Researcher: The target is a response regulatory domain-containing protein from Alphaproteobacteria, and the binder is a nanobody; each chain is numbered sequentially from its first residue.
Target sequence: MTVLGQTTESNTAPIATVLIVEDEALVREVTGIEFEEAGFRVVVAGDGTEALAKLAADASIDLLFTDISLPGGIDGWTIALRARALRPTLPVIYATGYSPDAIKLVPGARFYKKPYLPTTIIAAARELIAASGDVARTAAG
Starting nanobody: QVQLQESGGGLVQPGGSLRLSCAASGSIASMAAMGWYRQPPGKQREWVATIFADGDTYYADSVKGRFAISRDNAKNTVYLQMNDLKPEDTAVYYCNAVRDRSRSWGQGTQVTVSS

Folding the sequences together gives this model.
């Protein structure tokens, strides 16, 4: 088959899709731009209910990047647990402005304190995507 | 891939109730989650409710306290009980099913809330 190893996908195809969960609109927008410039497709959520709704609706989400403290009673710990219930190997990066009292990380997740460098988060995202074995949807089966 | 068929929509007055059903062509017990979404006239599809395999439920703020999602694994059916209906609940309601990287969607059922 001529498709063997010779994809015709556009060079502008995103390397992965990230869900960014951040309650502050400006931070959410800036973080989204950083990921877009790095070649990601970005989906955003401002709280935990929106995040869970998008995870349940959008099978293309490859990575969760979530703040831990969020309004509305659903924190980043819960979002990650539910994301892993939907997709057990989903890569997760947590970010927070405080030191948590207890570690609740899902297996293999990364944890970063604010302020963080966008380049550090992007590098972690790329490492997690590569390690997961999930490539663009055009990967040979 | 499971096929989903919604039913139970219709015309109802404000303050009324409807119960939507979503029948699956296969076992829903193996689904990580089932949910309801709706598309109001002229708007994008929006989330309504989700029920996870362990029975935990989550709702959009606009429907909390009025809507209840439930599942009957023996009948392979998910329900949405809608009480105290309002004109802004008017939409086509869609059921979905979630398994790993798969999302299945129904064809939708129309709910119209009008006096």
């Amino acid at each position: 088959m001529t498709v063997l190893g010779q994809t015709t996908e556009s060079n502008t195809a995103p390397i992965a899709t990230v869900l960014i969960v951040e309650d502050e609109a400006l931070v959410r927008e800036v973080t989204g731009i950083e990921f877009e410039e790095a070649g990601f497709r970005v989906v955003v959520a401002g709280d935990g209910t929106e995040a869970l709704a998008k995870l349940a609706a959008d099978a293309s989400i490859d990575l969760l990047f979530t703040d831990i403290s969020l309004p509305g009673g659903i924190d980043g710990w819960t979002i990650a647990l539910r994301a892993r219930a939907l997709r057990p190997t989903l890569p997760v990066i947590y970010a927070t402005g405080y030191s948590p009292d207890a570690i609740k990380l899902v297996p293999g997740a990364r944890f970063y304190k604010k302020p963080y460098l966008p380049t550090t988060i992007i590098a972690a995202a790329r490492e997690l995507i590569a390690a997961s074995g999930d490539v663009a949807r055009t990967a040979a089966g | 891939q499971v096929q989903l068929q919604e039913s139970g929509g219709g015309l109802v007055q404000p303050g009324g109730s409807l119960r939507l059903s979503c029948a699956a062509s296969g076992s829903i017990a193996s689904m990580a989650a089932m949910g309801w979404y709706r598309q109001p006239p002229g708007k994008q599809r929006e989330w309504v409710a989700t029920i996870f395999a362990d029975g935990d439920t989550y709702y959009a703020d606009s429907v909390k306290g009025r809507f209840a999602i439930s599942r009957d694994n023996a009948k392979n059916t998910v329900y949405l009980q809608m009480n105290d209906l309002k004109p802004e609940d008017t939409a086509v309601y869609y059921c979905n099913a979630v398994r790993d990287r798969s999302r299945s969607w129904g064809q939708g059922t129309q709910v119209t809330v009008s006096s």

Modeller: Every structure and every verdict on binding here comes from computation, not from a laboratory measurement.

Researcher: The first trial is T50S. Thr50 sits in CDR2 of the nanobody and makes only marginal contact with the target's Ala56. The substitution keeps the hydroxyl and removes a methyl group. What happens?

Modeller: The predicted effect is strongly negative, so the starting design stays the running best. With Ser50, the model no longer settles on a trustworthy placement against the target. A lost methyl is a small loss of apolar surface, and the slight contact with Ala56 doesn't explain so large a drop.

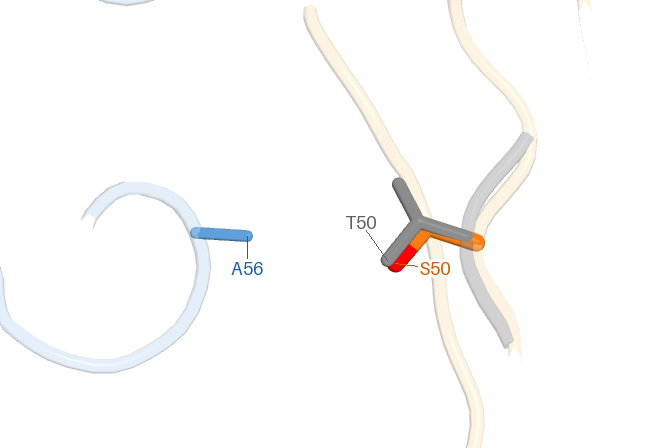
T50S, with the old side chain in gray, the new one in orange and the target's Ala56 in blue, the variant laid onto the earlier design's pose. Only one of the repeated predictions is pictured each time, with dashes for its possible hydrogen bonds; the description keeps to bonds found in a majority of the models.

Researcher: Next is Y58P, also in CDR2. Tyr58 lies against the target's Leu52 and Ile74 and hydrogen-bonds to its Arg82. How does proline do?

Modeller: Computed binding goes down by a wide margin, and the running best is unchanged. No reliable interface is predicted for Pro58, so there are no new contacts to describe. A likely reason is that proline offers neither the aromatic ring that covers Leu52 and Ile74 nor a hydroxyl for Arg82.

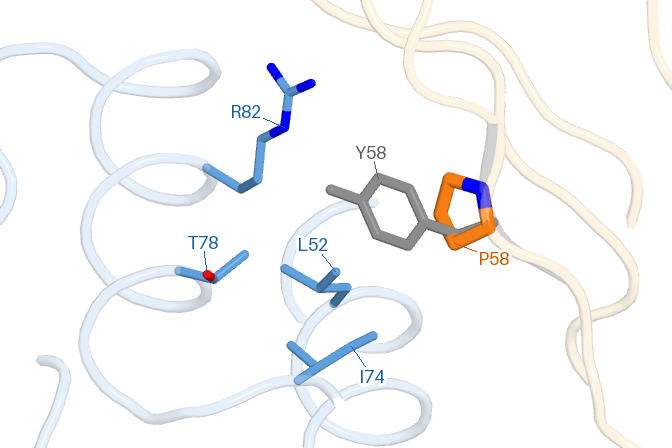
Y58P, laid onto the earlier design's pose, with the target's Leu52, Ile74, Thr78 and Arg82.

Researcher: The third trial moves to CDR3 with D100Y. Asp100 is joined to the target's Leu86 by a hydrogen bond between the two backbones. Does a tyrosine side chain matter there?

Modeller: It is predicted to impair binding, plainly though not drastically, and the running best stands. The pose becomes uncertain. Since the recorded bond runs through the backbone, a lost side-chain contact is not the explanation. Perhaps swapping a small, charged residue for a large aromatic one disturbs the loop, but that is only an inference.

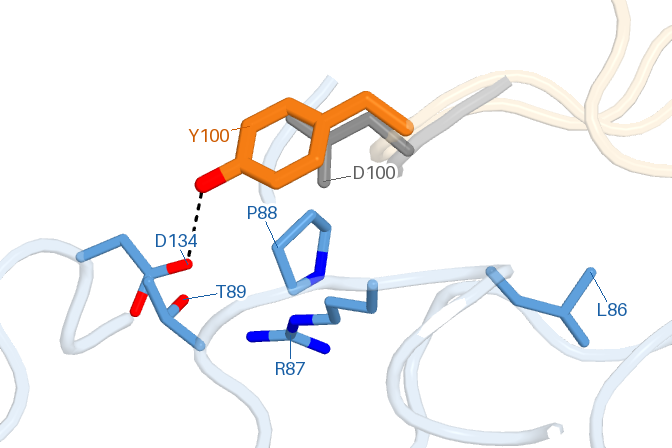
D100Y, with the target's Leu86, Arg87, Pro88, Thr89 and Asp134.

Researcher: Then V98I, in the same loop. Val98 rests on the target's Ala56 and Leu86, and isoleucine is just one carbon larger and equally apolar.

Modeller: Even so, the predicted effect is negative, by a plain margin, and Val98 stays. The model has little confidence in where the Ile98 variant sits. Polarity hardly changes, so the old contacts give no clear reason for the decline.

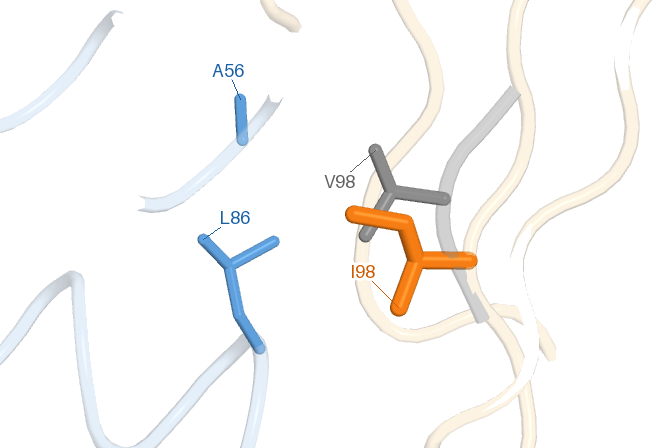
V98I, with the target's Ala56 and Leu86.

Researcher: Trial five makes two CDR2 substitutions together, D54Q + Y58E. Asp54 forms a salt bridge with the target's Arg82. Tyr58 hydrogen-bonds to that same arginine and covers Leu52 and Ile74. The pair removes one negative charge and adds another nearby.

Modeller: Moving the charge does not help: computed binding goes down sharply, and the running best is kept. Neither new residue has a dependable set of contacts. Gln54 is neutral and cannot form the salt bridge, while Glu58 lacks an aromatic surface for Leu52 and Ile74. Either change could be responsible, and this trial can't separate them.

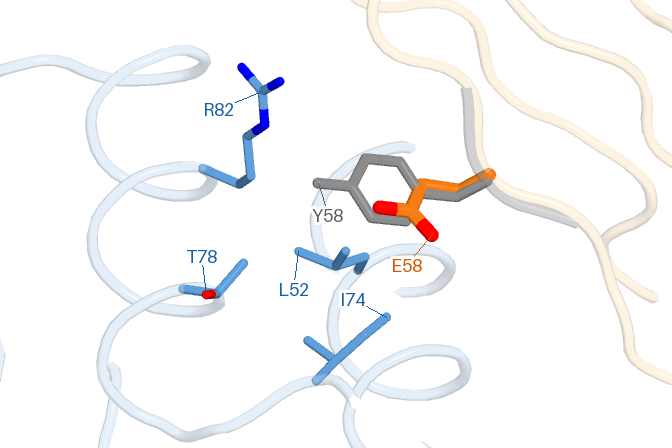
Y58E from the pair D54Q + Y58E, laid onto the earlier design's pose, with the target's Leu52, Ile74, Thr78 and Arg82.

Researcher: Now F52R, again in CDR2. Phe52 packs against the target's Arg82 and Leu86. What does a long, positively charged side chain do in its place?

Modeller: It is predicted to impair binding severely, so Phe52 remains in the running best. No convincing pose emerges. The likely problem is charge: Arg52 would bring a second positive group towards Arg82 and give up the ring that lay on Leu86.

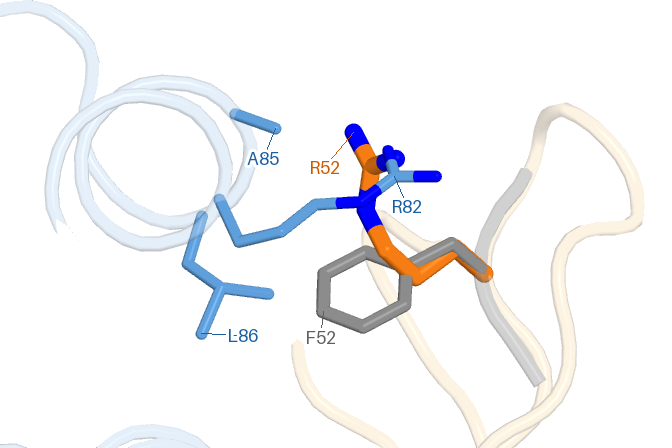
F52R, laid onto the earlier design's pose, with the target's Arg82, Ala85 and Leu86.

Researcher: Trial seven turns to CDR1 with A32I + A33V. Ala32 packs against the target's Leu86, and Ala33 only grazes it. Both replacements are larger and still apolar.

Modeller: The predicted effect is strongly negative, and both alanines stay. The model cannot place this variant with confidence. Extra bulk beside Leu86 may not be accommodated, though nothing here tells which of the two substitutions matters more.

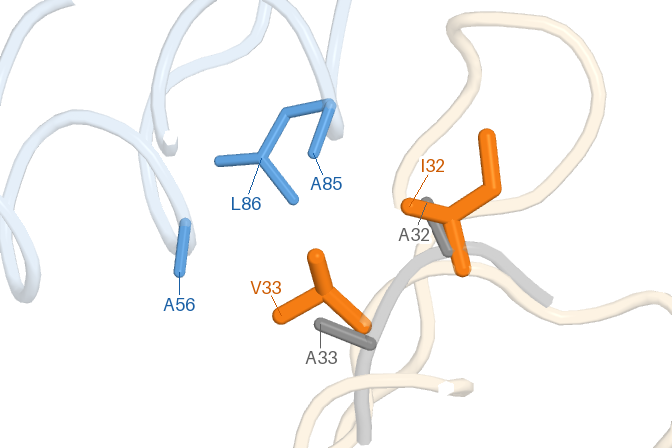
A32I + A33V, laid onto the earlier design's pose, with the target's Ala56, Ala85 and Leu86.

Researcher: Back to position 52, this time with F52L. The phenylalanine's neighbours are the same, Arg82 and Leu86 of the target, but leucine stays apolar and adds no charge.

Modeller: Computed binding still goes down by a large margin, and the running best does not move. The interface is again left unresolved. Being apolar seems not to be enough at this position; leucine is smaller than phenylalanine and has no aromatic face to set against Arg82, which is a plausible reason.

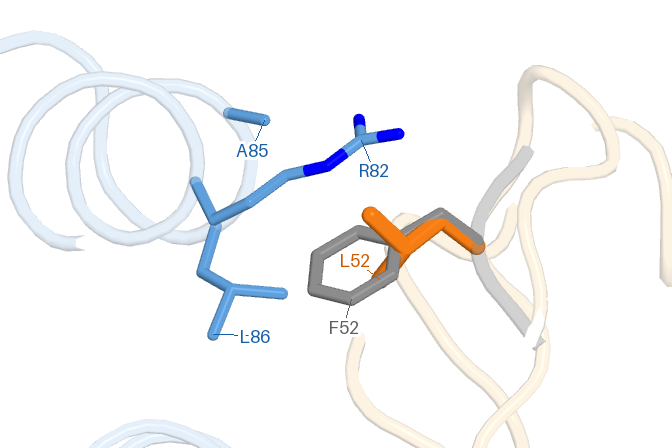
F52L, laid onto the earlier design's pose, with the target's Arg82, Ala85 and Leu86.

Researcher: The ninth trial is D54N + V98I. Asp54 holds its salt bridge to the target's Arg82, and Val98 sits on Ala56 and Leu86. Asparagine is close to aspartate in size but carries no charge.

Modeller: The pair is predicted to impair binding severely, and neither substitution is carried forward. Once more the variant has no settled pose. V98I alone gave a smaller drop from this same running best, which hints that D54N adds harm of its own, probably by removing the charge that pairs with Arg82.

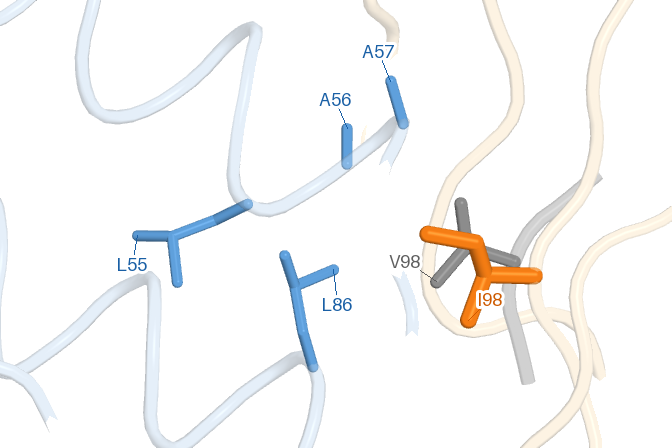
V98I from the pair D54N + V98I, laid onto the earlier design's pose, with the target's Leu55, Ala56, Ala57 and Leu86.

Researcher: Trial ten is D56E in CDR2. Asp56 packs against the target's Arg82 and also forms a salt bridge with it. Glutamate keeps the negative charge on a side chain one carbon longer.

Modeller: Here the predicted effect is positive, by a plain margin, and D56E joins the running best. Glu56 still packs on Arg82, yet the salt bridge is no longer listed. The contacts therefore don't account for the gain; what can be said is that the charge is kept and the side chain has more length to lay along Arg82.

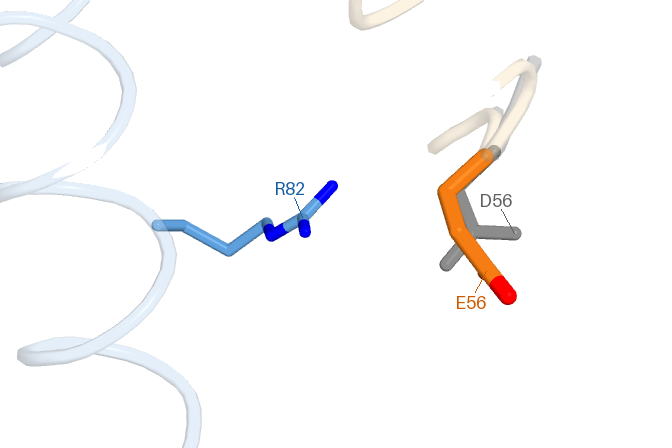
D56E, with the target's Arg82.

Researcher: From that design, trial eleven is F52I + R103K. Phe52 now touches the target's Ala85 as well as Arg82 and Leu86. Arg103, in CDR3, hydrogen-bonds to the backbone of Leu55 and Ala56 and packs against Ala56, Ala57 and Ala59.

Modeller: Computed binding falls steeply, and the running best keeps both original residues. No trustworthy contacts replace the old ones. Losing the aromatic ring at 52 is a likely contributor, in keeping with F52L, but the share owed to R103K is unknown.

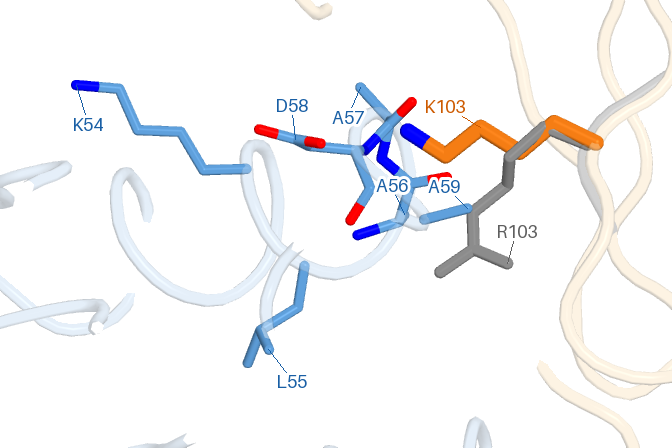
R103K from the pair F52I + R103K, laid onto the earlier design's pose, with the target's Lys54, Leu55, Ala56, Ala57, Asp58 and Ala59.

Researcher: What about F52W + D100I? Tryptophan keeps an aromatic side chain facing the target's Arg82, Ala85 and Leu86. Asp100 still has its backbone-to-backbone hydrogen bond with Leu86.

Modeller: The pair is predicted to impair binding by a large margin, so the running best stays put. The model finds no firm placement. Tryptophan may be too large for the space phenylalanine fills, but D100I changes at the same time, and D100Y was already unfavourable, so F52W can't be judged alone.

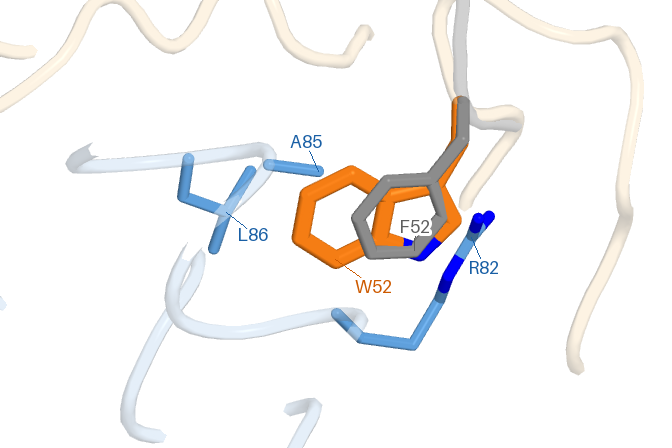
F52W from the pair F52W + D100I, laid onto the earlier design's pose, with the target's Arg82, Ala85 and Leu86.

Researcher: Trial thirteen is S102T. Ser102 is in CDR3 but has no lasting contact with the target, and threonine adds only a methyl.

Modeller: The predicted effect is nonetheless strongly negative, and Ser102 is retained. The pose loses its certainty. With no contact to lose, the interface offers no explanation; an effect on the loop's own shape is possible but not shown.

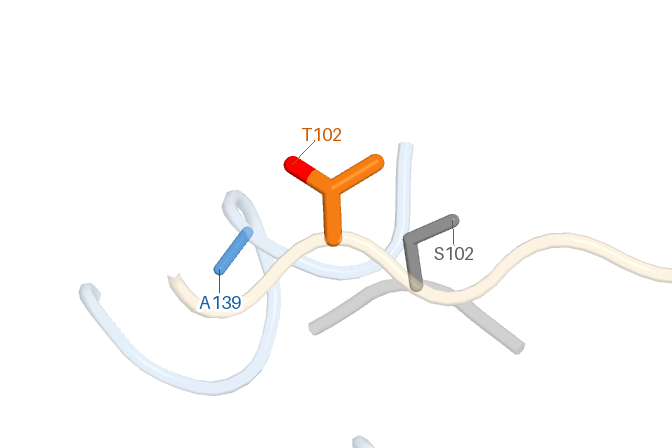
S102T, with the target's Ala139.

Researcher: Next comes R103Y, on its own. Arg103 has the hydrogen bonds to the backbone of the target's Leu55 and Ala56, and packs on Ala56, Ala57 and Ala59. Tyrosine trades the positive charge for an aromatic ring with a hydroxyl.

Modeller: It is predicted to improve binding, plainly, and becomes part of the running best. Tyr103 keeps a hydrogen bond to the backbone of Leu55, drops the one to Ala56, and packs on Ala56, Ala57, Asp58 and Ala59. A largely apolar side chain probably suits this alanine-rich patch better than a charged one.

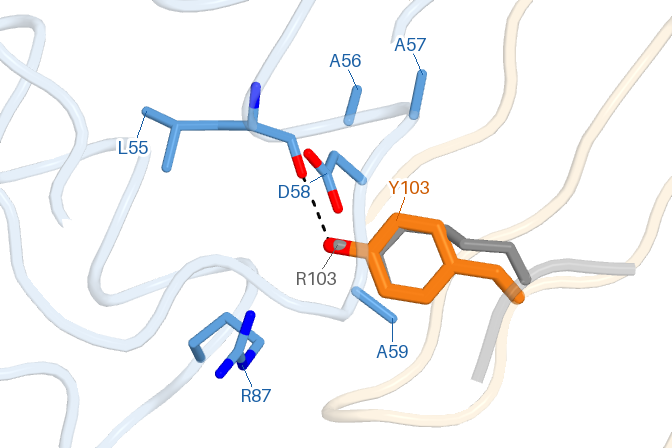
R103Y, with the target's Leu55, Ala56, Ala57, Asp58, Ala59 and Arg87.

Researcher: Trial fifteen is V98Y + Y103L, both in CDR3. Val98 touches the target's Ala56 and Leu86. Tyr103 has the contacts just described, including its hydrogen bond to Leu55. So an aromatic ring arrives at one position and leaves the other.

Modeller: Computed binding goes up by a plain margin, and both substitutions are carried forward. Tyr98 packs on Ala56, Ala59 and Leu86, while Leu103 keeps Ala57, Asp58 and Ala59 but loses the hydrogen bond. Elsewhere, Asp100 loses its backbone bond to Leu86, and Arg101 its salt bridge to the target's Asp62. Broader apolar cover from Tyr98 may offset these losses, though the trial doesn't isolate either substitution.

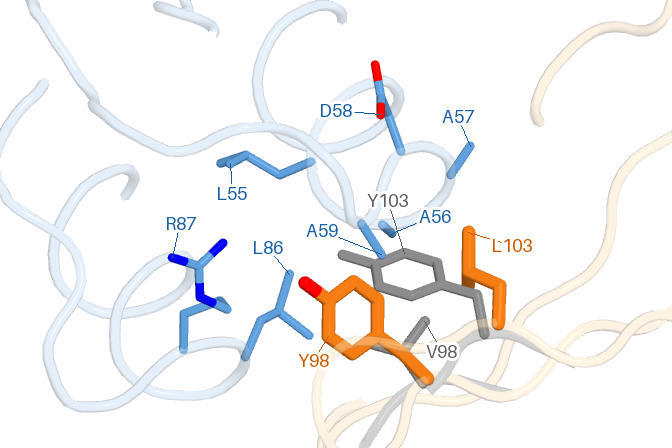
V98Y + Y103L, with the target's Leu55, Ala56, Ala57, Asp58, Ala59, Leu86 and Arg87.

Researcher: Which design stands at the end, and how does it differ from the start?

Modeller: The overall best is the design from trial fifteen, carrying D56E, R103L and V98Y relative to the start. Its predicted binding is far better than the starting nanobody's, and its modelled interface is confident.
Final nanobody: QVQLQESGGGLVQPGGSLRLSCAASGSIASMAAMGWYRQPPGKQREWVATIFADGETYYADSVKGRFAISRDNAKNTVYLQMNDLKPEDTAVYYCNAYRDRSLSWGQGTQVTVSS

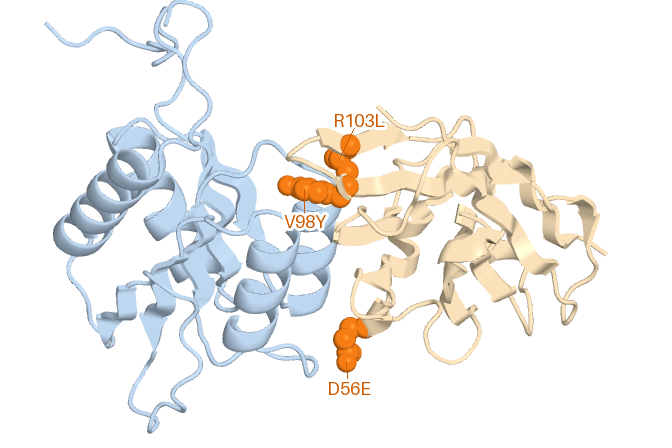
The whole final complex, with the target in pale blue, the binder in pale orange and the side chains that differ from the start as orange spheres.

Researcher: What does this target want from a binder?

Modeller: The predictions favor two kinds of surface. Around the target's Arg82, they favor negative charge from CDR2 beside aromatic side chains. Asp54 keeps its salt bridge throughout, and both trials that neutralize it fare badly, though each includes another substitution. At 56, glutamate is preferred to aspartate. Phenylalanine at 52 outdoes arginine and leucine tested singly; isoleucine and tryptophan also fail, but only in pairs. Tyr58 is best left alone, since proline is unfavourable and glutamate fails alongside D54Q.

Around the target's Ala56, Ala57, Ala59 and Leu86, the predictions favor apolar contact from CDR3. At 103, tyrosine improves on arginine, and leucine does well when Tyr98 accompanies it. At 98, bulk alone is a poor guide: isoleucine is unfavourable, whereas the larger tyrosine succeeds together with Leu103.

Researcher: And what should be avoided?

Modeller: Avoid a positive charge at 52, the loss of negative charge at 54, and bulkier residues at 32 and 33 together. Treat 50, 100 and 102 with care, because even modest substitutions at 50 and 102 are predicted to be costly despite little or no target contact. Asp100's backbone bond is not indispensable, since the final design lacks it, yet both replacements tried there fare poorly, one of them in a pair. Tyr37, Trp47, Asn96 and Trp105 also touch the target in the final model, but no trial changes them, so their importance remains untested.